Shaping an antibody interface against a viral DNA mismatch repair protein

A surface that mixes exposed hydrocarbon with charges of both signs poses a chemical problem: a binder has to cover the greasy parts without stranding polar groups away from water. The site considered here, on a DNA mismatch repair protein from unclassified Caudoviricetes, is such a surface. It is mostly helical, with leucine, isoleucine and phenylalanine set among lysine, glutamate and asparagine.

The target sequence, which may be one domain of the protein, is: MDIRSKVFETVENAVNNDKRYNEYFIIVRGDGFYYVVGKDAITLRLILDLNSCKDMVSFASDKLDEILSKIIRNGFRVAIIPIK

The starting binder is an antibody Fv: VH: QVQLTESGPGLVAPSQSLSITCTVSGFSLEGYQFHWVRQPPGKGLEWLVVIFILGFALYNSALKSRLSISKDNSKSQVFLKMNSLQTDDTAMYYCARGYDMGYWGQGTTLTVSS VL: DIELTQSPATLSVTPGDSVSLSCRASQSVLKYLHWYQQKSHESPRLLIKYVSTLASGIPSRFSGSGSGTDFTLSINSVETEDFGMYFCQQTFGYPITFGGGTKLEIK

A model of the two together, with the target as the first chain:
Amino acid sequence: MDIRSKVFETVENAVNNDKRYNEYFIIVRGDGFYYVVGKDAITLRLILDLNSCKDMVSFASDKLDEILSKIIRNGFRVAIIPIK
Amino acid sequence: QVQLTESGPGLVAPSQSLSITCTVSGFSLEGYQFHWVRQPPGKGLEWLVVIFILGFALYNSALKSRLSISKDNSKSQVFLKMNSLQTDDTAMYYCARGYDMGYWGQGTTLTVSS
Amino acid sequence: DIELTQSPATLSVTPGDSVSLSCRASQSVLKYLHWYQQKSHESPRLLIKYVSTLASGIPSRFSGSGSGTDFTLSINSVETEDFGMYFCQQTFGYPITFGGGTKLEIK
Repeated sequence: MDIRSKVFETVENAVNNDKRYNEYFIIVRGDGFYYVVGKDAITLRLILDLNSCKDMVSFASDKLDEILSKIIRNGFRVAIIPIK
Repeated sequence: QVQLTESGPGLVAPSQSLSITCTVSGFSLEGYQFHWVRQPPGKGLEWLVVIFILGFALYNSALKSRLSISKDNSKSQVFLKMNSLQTDDTAMYYCARGYDMGYWGQGTTLTVSS
Repeated sequence: DIELTQSPATLSVTPGDSVSLSCRASQSVLKYLHWYQQKSHESPRLLIKYVSTLASGIPSRFSGSGSGTDFTLSINSVETEDFGMYFCQQTFGYPITFGGGTKLEIK
């Protein structure tokens, strides 16, 4: 099973069903990991000084507070949603 | 009152470099992302770059080797530098504020001609 | 790059007519699709964000619909101040891209 496809589908369903998510930086909660996809992933890679153009980032659960702080300091509102 | 005003050299010869400035007023520059967008005469809009609040930038890959964006919070200014100008860089250049690009300047014309 | 194709290129109407402008994306942009108006010699003006949310100060005769790859801007009962260019824009991916525009002109 393709985790990337599950994460993209989770984000798509959220954005399609609830207009509030349209303006949020979206983090998807999985088992032991968090995921970011699309333009938010590209933005996050820039924030984390990572040399990549990939449209997906993952990080371990114990890094959430650190990473979330950097996202918020860049002026984003954040939504954390469970993987479906 | 939110205001963005672009200024630049107007006319530049091919192969030279330029700097275009966006001066803002009515809000704090530090709180927002800024974009540069250009529009050749009679044509559509081309996105060039965004600078994020903490100074990171993401460039249109087609132009990345020739572009540099920076800002000076104390002067309330955002700068676009562009190298190796060619005649097809002739366009109106706009700065725009925010993720949604809800506020735009009036634009400044750049003509690249011999 | 995500291409946005607008149709028709030009739309000639009489004030009071209702119109629809089409924007089609080369791949899904979910709901990250926005509409701008640009009158002659002016900068673009944000009309609609996220497919269907009117920007501040925009009259209710403007509306948007669609999702994924196929989007529509509708103007109910066109007024004389509505003539000009209309561009769609996607912010799903980088680079941010705009459609080629639809010119709305008086018949």

Every structure here is a computer model, and every binding outcome is predicted from such models rather than measured. Binder residues are marked VH or VL, and unmarked residues belong to the target. Numbering runs sequentially along each chain and follows no antibody scheme. Each candidate is built on the running best, initially the starting design.

Candidate VH L54->Y / VL L30->R / VL Y32->H is predicted to behave as a severely compromised binder. In the starting design, VH L54 in CDR-H2 rests against target R73 and N74, while in CDR-L1, VL L30 meets target E12 and VL Y32 grazes the surface around N22 and K39. Arginine might seem a natural partner for E12, but the candidate has no reliable modelled pose, so the source of the loss is unclear.

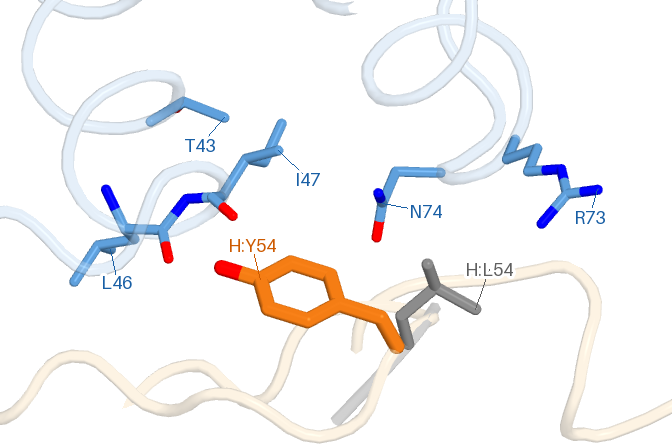
VH L54->Y near target T43, L46, I47, R73 and N74, with the old side chain gray, the new one orange and target residues blue. Throughout, dashed lines are the polar contacts of just the one model drawn; the description keeps to bonds found in a majority of the models.

If VH A57->I / VL K49->N / VL T91->D is introduced, the predicted verdict for binding is impairment. VH A57 in CDR-H2 and VL T91 in CDR-L3 only brush target L46 and K39, respectively, whereas the framework residue VL K49 forms a salt bridge with target E23. Neutral asparagine cannot preserve that charge pair, which may contribute, although the new contacts are uncertain.

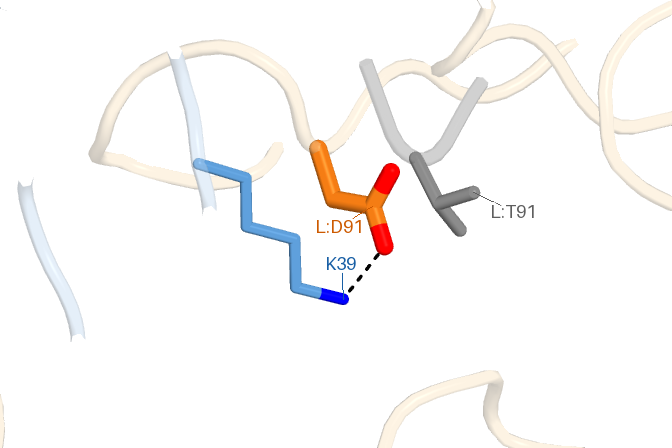
VL T91->D beside target K39.

According to the prediction, the VH L54->E candidate binds the target better than the running best. Leucine offers target R73 only nonpolar contact, but glutamate forms a salt bridge with it. The backbone hydrogen bond and packing with target N74 remain, and a further hydrogen bond to N74 appears. This polar match plausibly outweighs the lost contact between VH L58 and target I42. The substitution is carried forward.

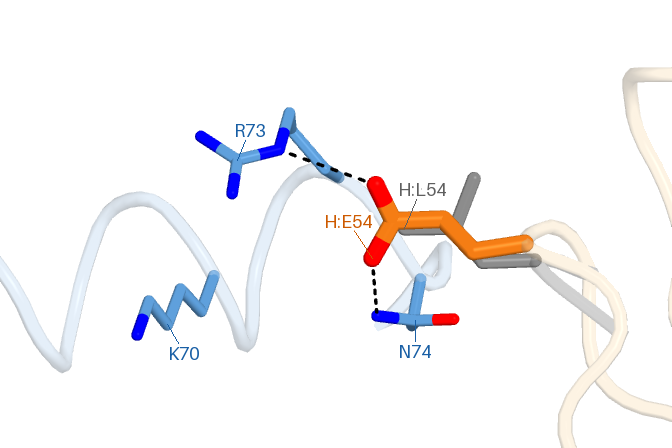
VH L54->E with target K70, R73 and N74.

Computationally, the binder carrying VH F52->S / VL L30->D / VL K31->A binds very unfavorably compared with the running best. VH F52 in CDR-H2 lies against target T43, L46 and F76, and the CDR-L1 pair covers target E12, V15 and N16. No dependable pose emerges afterward. Likely costs include shrinking the hydrophobic surface and placing a carboxylate beside the negatively charged E12.

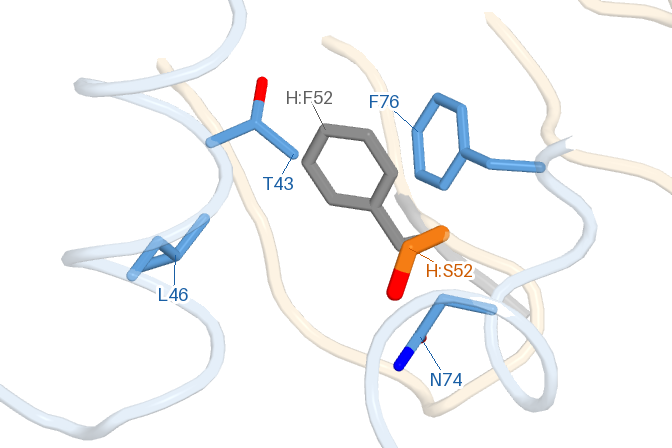
VH F52->S, laid onto the earlier design's pose, with target T43, L46, N74 and F76.

Scoring of VH E54->S / VL Y32->S / VL Y50->M against the target places its predicted binding far below the running best. The substitutions remove the charge that pairs with target R73, the ring against target K39, and the CDR-L2 tyrosine that covers target N22 and E23 while hydrogen bonding to the N22 backbone. The replacements cannot be placed with confidence, and any of these losses could matter.

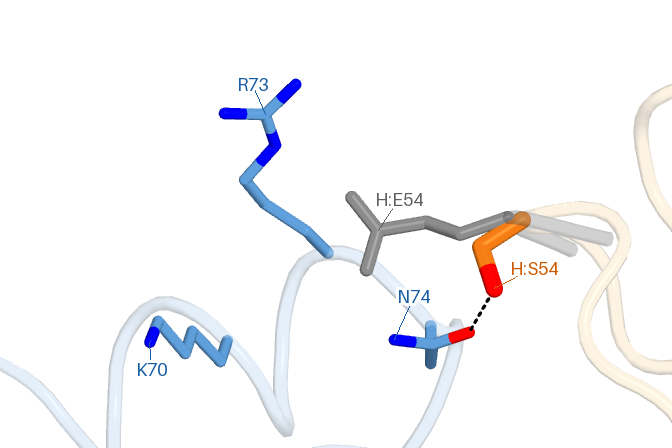
VH E54->S near target K70, R73 and N74.

Candidate VH I53->L / VH E54->M / VL Y50->N behaves in the model as a much weaker binder. VH I53 in CDR-H2 contacts target N74, and leucine keeps its hydrophobic character. Methionine, however, cannot form the salt bridge to target R73, and asparagine offers less surface than tyrosine to target N22 and E23. With the pose unresolved, these remain chemical inferences.

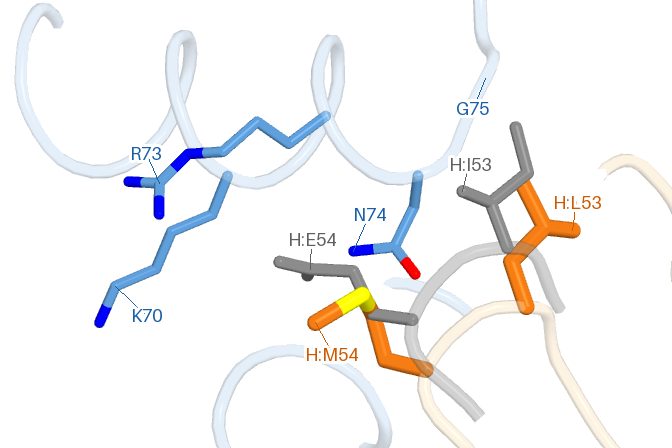
VH E54->M and VH I53->L with target K70, R73, N74 and G75.

If VH F52->D / VH L58->Y / VL Y50->T is introduced, the expected result is severe impairment of binding. Aspartate puts a charge where phenylalanine meets the hydrophobic target L46 and F76, and threonine removes the ring over target N22 and E23. VH L58 in CDR-H2, only lightly touching target I42 and L46, grows bulkier. The model settles on no clear arrangement, but burying an unpaired charge is generally costly.

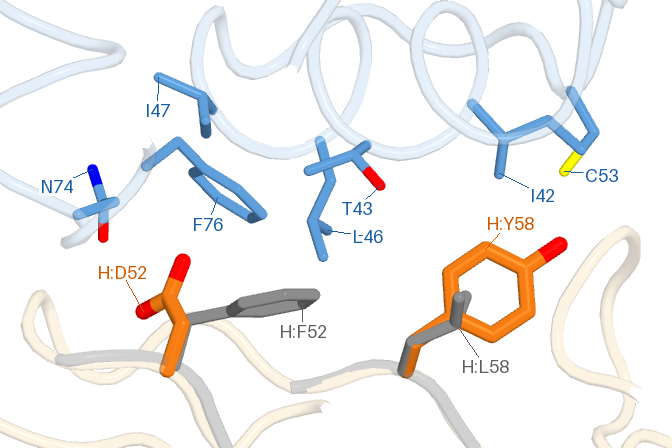
VH F52->D and VH L58->Y, laid onto the earlier design's pose, with target I42, T43, L46, I47, C53, N74 and F76.

The prediction has VH I53->T / VL L30->Y / VL Y32->I binding far worse than the running best. Beforehand, VH I53 meets target N74, VL L30 meets E12 and V15, and VL Y32 meets K39. Adding a ring at one CDR-L1 position and removing one at another may spoil the loop's fit, though there is no trustworthy pose to confirm it.

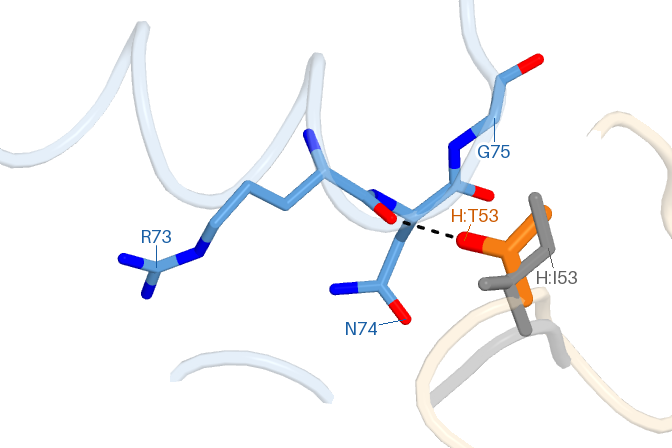
VH I53->T beside target R73, N74 and G75.

Computationally, VH L58->K / VH Y99->W / VL K49->L compares very unfavorably with the running best. VH L58 skims target I42 and L46, and VH Y99 in CDR-H3 skims target K39. Lysine brings charge toward a hydrophobic patch, tryptophan demands more room, and leucine forfeits the salt bridge to target E23. Each is a possible liability in a complex whose geometry stays uncertain.

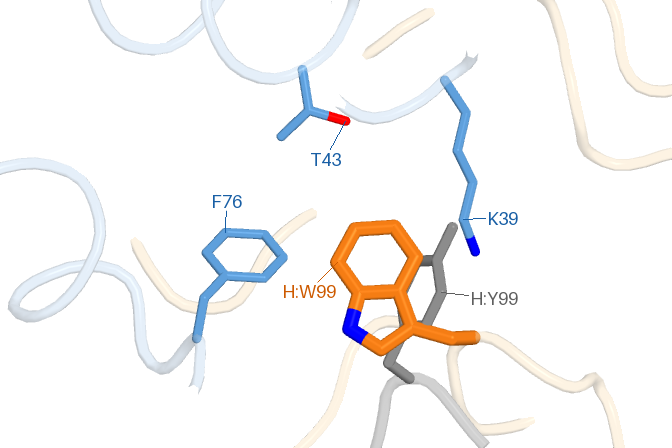
VH Y99->W with target K39, T43 and F76.

Scoring places the predicted binding of VL L30->I about level with the running best. Isoleucine keeps leucine's contacts with target E12 and V15 and also reaches F8. The side chains share size and hydrophobicity, which probably makes them interchangeable here, and the added contact brings no clear benefit. The running best stays as it is.

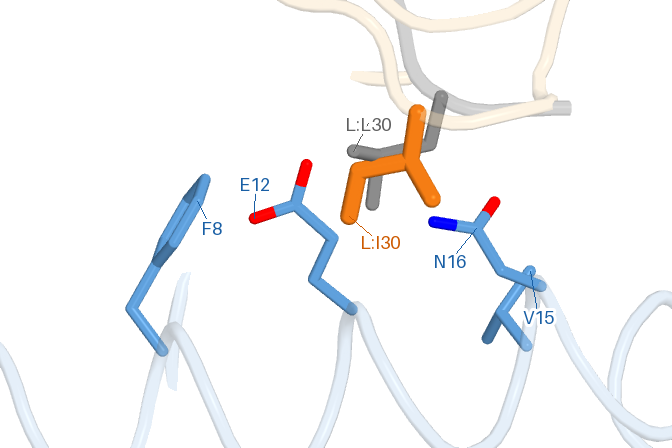
VL L30->I with target F8, E12, V15 and N16.

Candidate VH F52->V / VL Y50->R / VL Y94->R is predicted to behave as a badly compromised binder. The substitutions strip aromatic rings from target F76 and its neighbors, from N22 and E23, and from I42, where VL Y94 of CDR-L3 rests. Arginine could in principle pair with E23, but at VL position 94 it may be repelled by nearby K39. The pose is too uncertain to separate these effects.

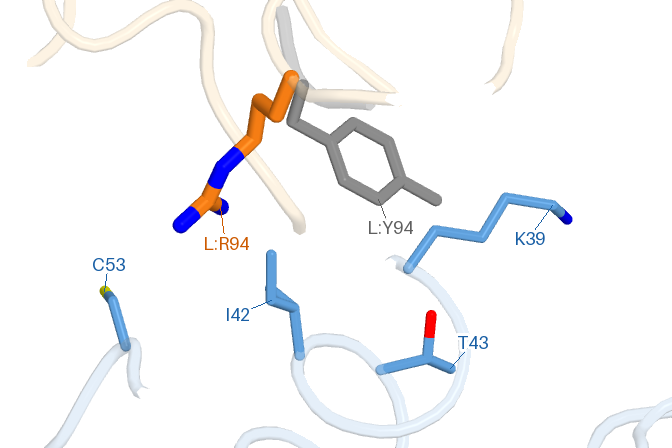
VL Y94->R, laid onto the earlier design's pose, with target K39, I42, T43 and C53.

If VH Y99->S / VL L30->I / VL T91->S is introduced, the predicted verdict for binding is improvement. VL S91 makes a backbone hydrogen bond to target K39, which threonine only grazes. VH S99 has no lasting contact with the target, and VL I30 covers target E12 and V15 as leucine does. Elsewhere, VH Q33 loses its hydrogen bond to the target N74 backbone, and VL Y32 loses its packing against K39. Since VL L30->I alone makes little difference, the serines may be responsible, perhaps by easing crowding near K39, but neither is tested alone. All three substitutions are carried forward.

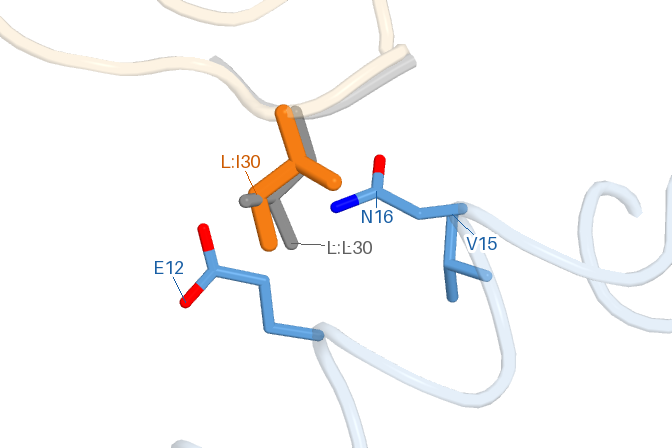
VL L30->I with target E12, V15 and N16.

According to the prediction, VH F56->L / VH G102->D / VL K31->N binds far better than the running best. Where lysine only brushes target V15 and N16, VL N31 settles against V15 and hydrogen bonds to N22. VH L56 in CDR-H2 keeps phenylalanine's contacts with L46 and I47, and VH position 102 in CDR-H3 has no persistent partner before or after. Elsewhere, VH S99 gains a hydrogen bond to E23, VL I30 reaches F8 and VL Y32 meets N22, while VH F52 loses T43 and L46 and VH I53 loses N74. This suggests a shift that seats VL more closely, though no single substitution can take the credit. All three are carried forward.

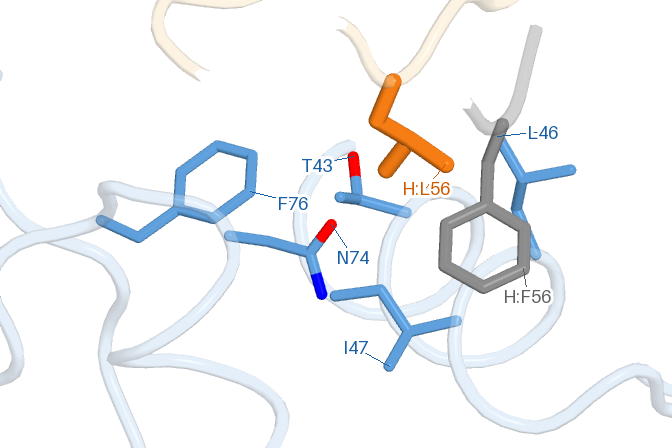
VH F56->L with target T43, L46, I47, N74 and F76.

Computationally, the binder carrying VH S99->E / VL Y32->I / VL Y50->N binds far less favorably than the running best. Glutamate replaces a serine that hydrogen bonds to target E23, potentially setting like charges together. VL Y32 covers target V15, N22 and K39, and VL Y50 spans K19, N22 and E23 with packing and hydrogen bonds. Losing both rings probably hurts as well, although the new geometry is unresolved.

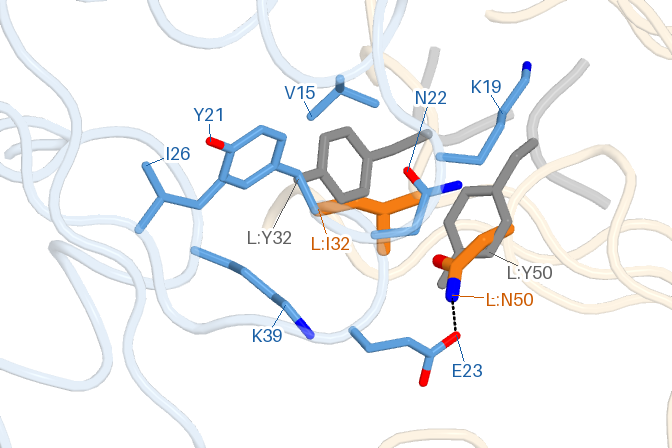
VL Y50->N and VL Y32->I with target V15, K19, Y21, N22, E23, I26 and K39.

Scoring of VH L58->S / VL S91->T / VL Y94->K places its predicted binding far below the running best. Serine offers target L46 less hydrocarbon than leucine, threonine restores a methyl group near K39, and lysine swaps the ring against K39 and I42 for a positive charge. Lost packing and repulsion from K39 are plausible causes, with no reliable pose to check them against.

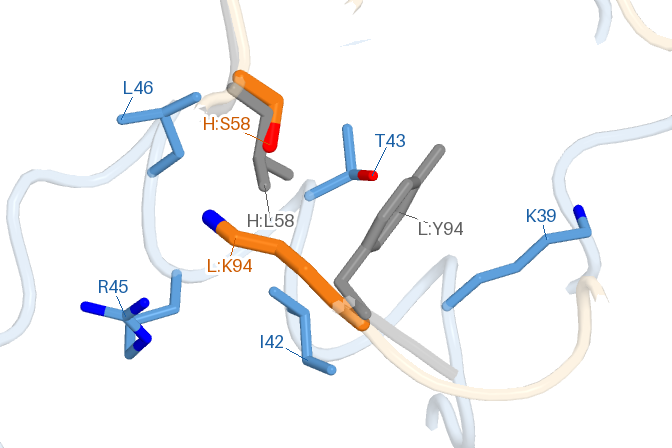
VL Y94->K and VH L58->S, laid onto the earlier design's pose, with target K39, I42, T43, R45 and L46.

The overall best carries VH L54->E / VH F56->L / VH Y99->S / VH G102->D / VL L30->I / VL K31->N / VL T91->S. It is predicted to bind far better than the starting design, and its interface is modelled with confidence.

Its sequence is: VH: QVQLTESGPGLVAPSQSLSITCTVSGFSLEGYQFHWVRQPPGKGLEWLVVIFIEGLALYNSALKSRLSISKDNSKSQVFLKMNSLQTDDTAMYYCARGSDMDYWGQGTTLTVSS VL: DIELTQSPATLSVTPGDSVSLSCRASQSVINYLHWYQQKSHESPRLLIKYVSTLASGIPSRFSGSGSGTDFTLSINSVETEDFGMYFCQQSFGYPITFGGGTKLEIK

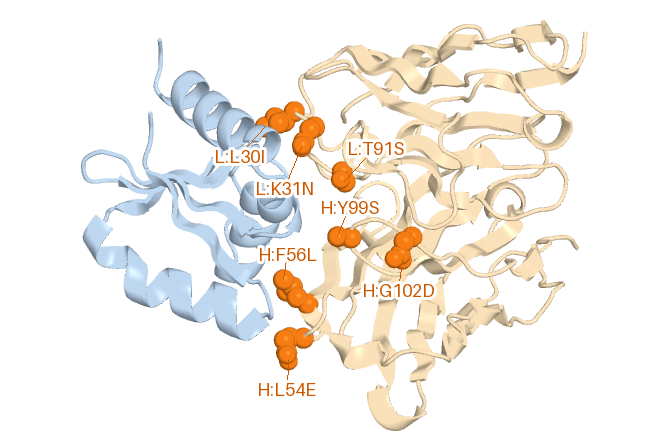
The whole final complex, with the target pale blue, the binder pale orange and side chains that differ from the start as orange spheres.

On VH, the predictions favor hydrophobic side chains at positions 52, 56 and 58, with phenylalanine against target F76 and leucines over L46 and I47. They also favor glutamate at VH position 54, the only gain traced to a single substitution. It pairs with target R73 when introduced, although the final model shows only its packing against N74.

On VL, the predictions favor a branched aliphatic side chain at position 30, against target F8, V11 and E12, and keeping the tyrosines at positions 32, 50 and 94 around N22, E23, K39 and I42. VL F92, never varied, covers F8, V37 and G38 and shares a backbone hydrogen bond with K39, while VL S52 and VL T53 hydrogen bond to K19. Small polar residues at VL positions 31 and 91 and VH position 99 are favored as parts of combinations.

The predictions argue against stripping out those VL tyrosines, VH F52 or VL K49, placing charge on the hydrophobic patch, or facing target E12, E23 or K39 with a like charge. These cautions are inferences, because every candidate predicted to bind worse changes several positions at once.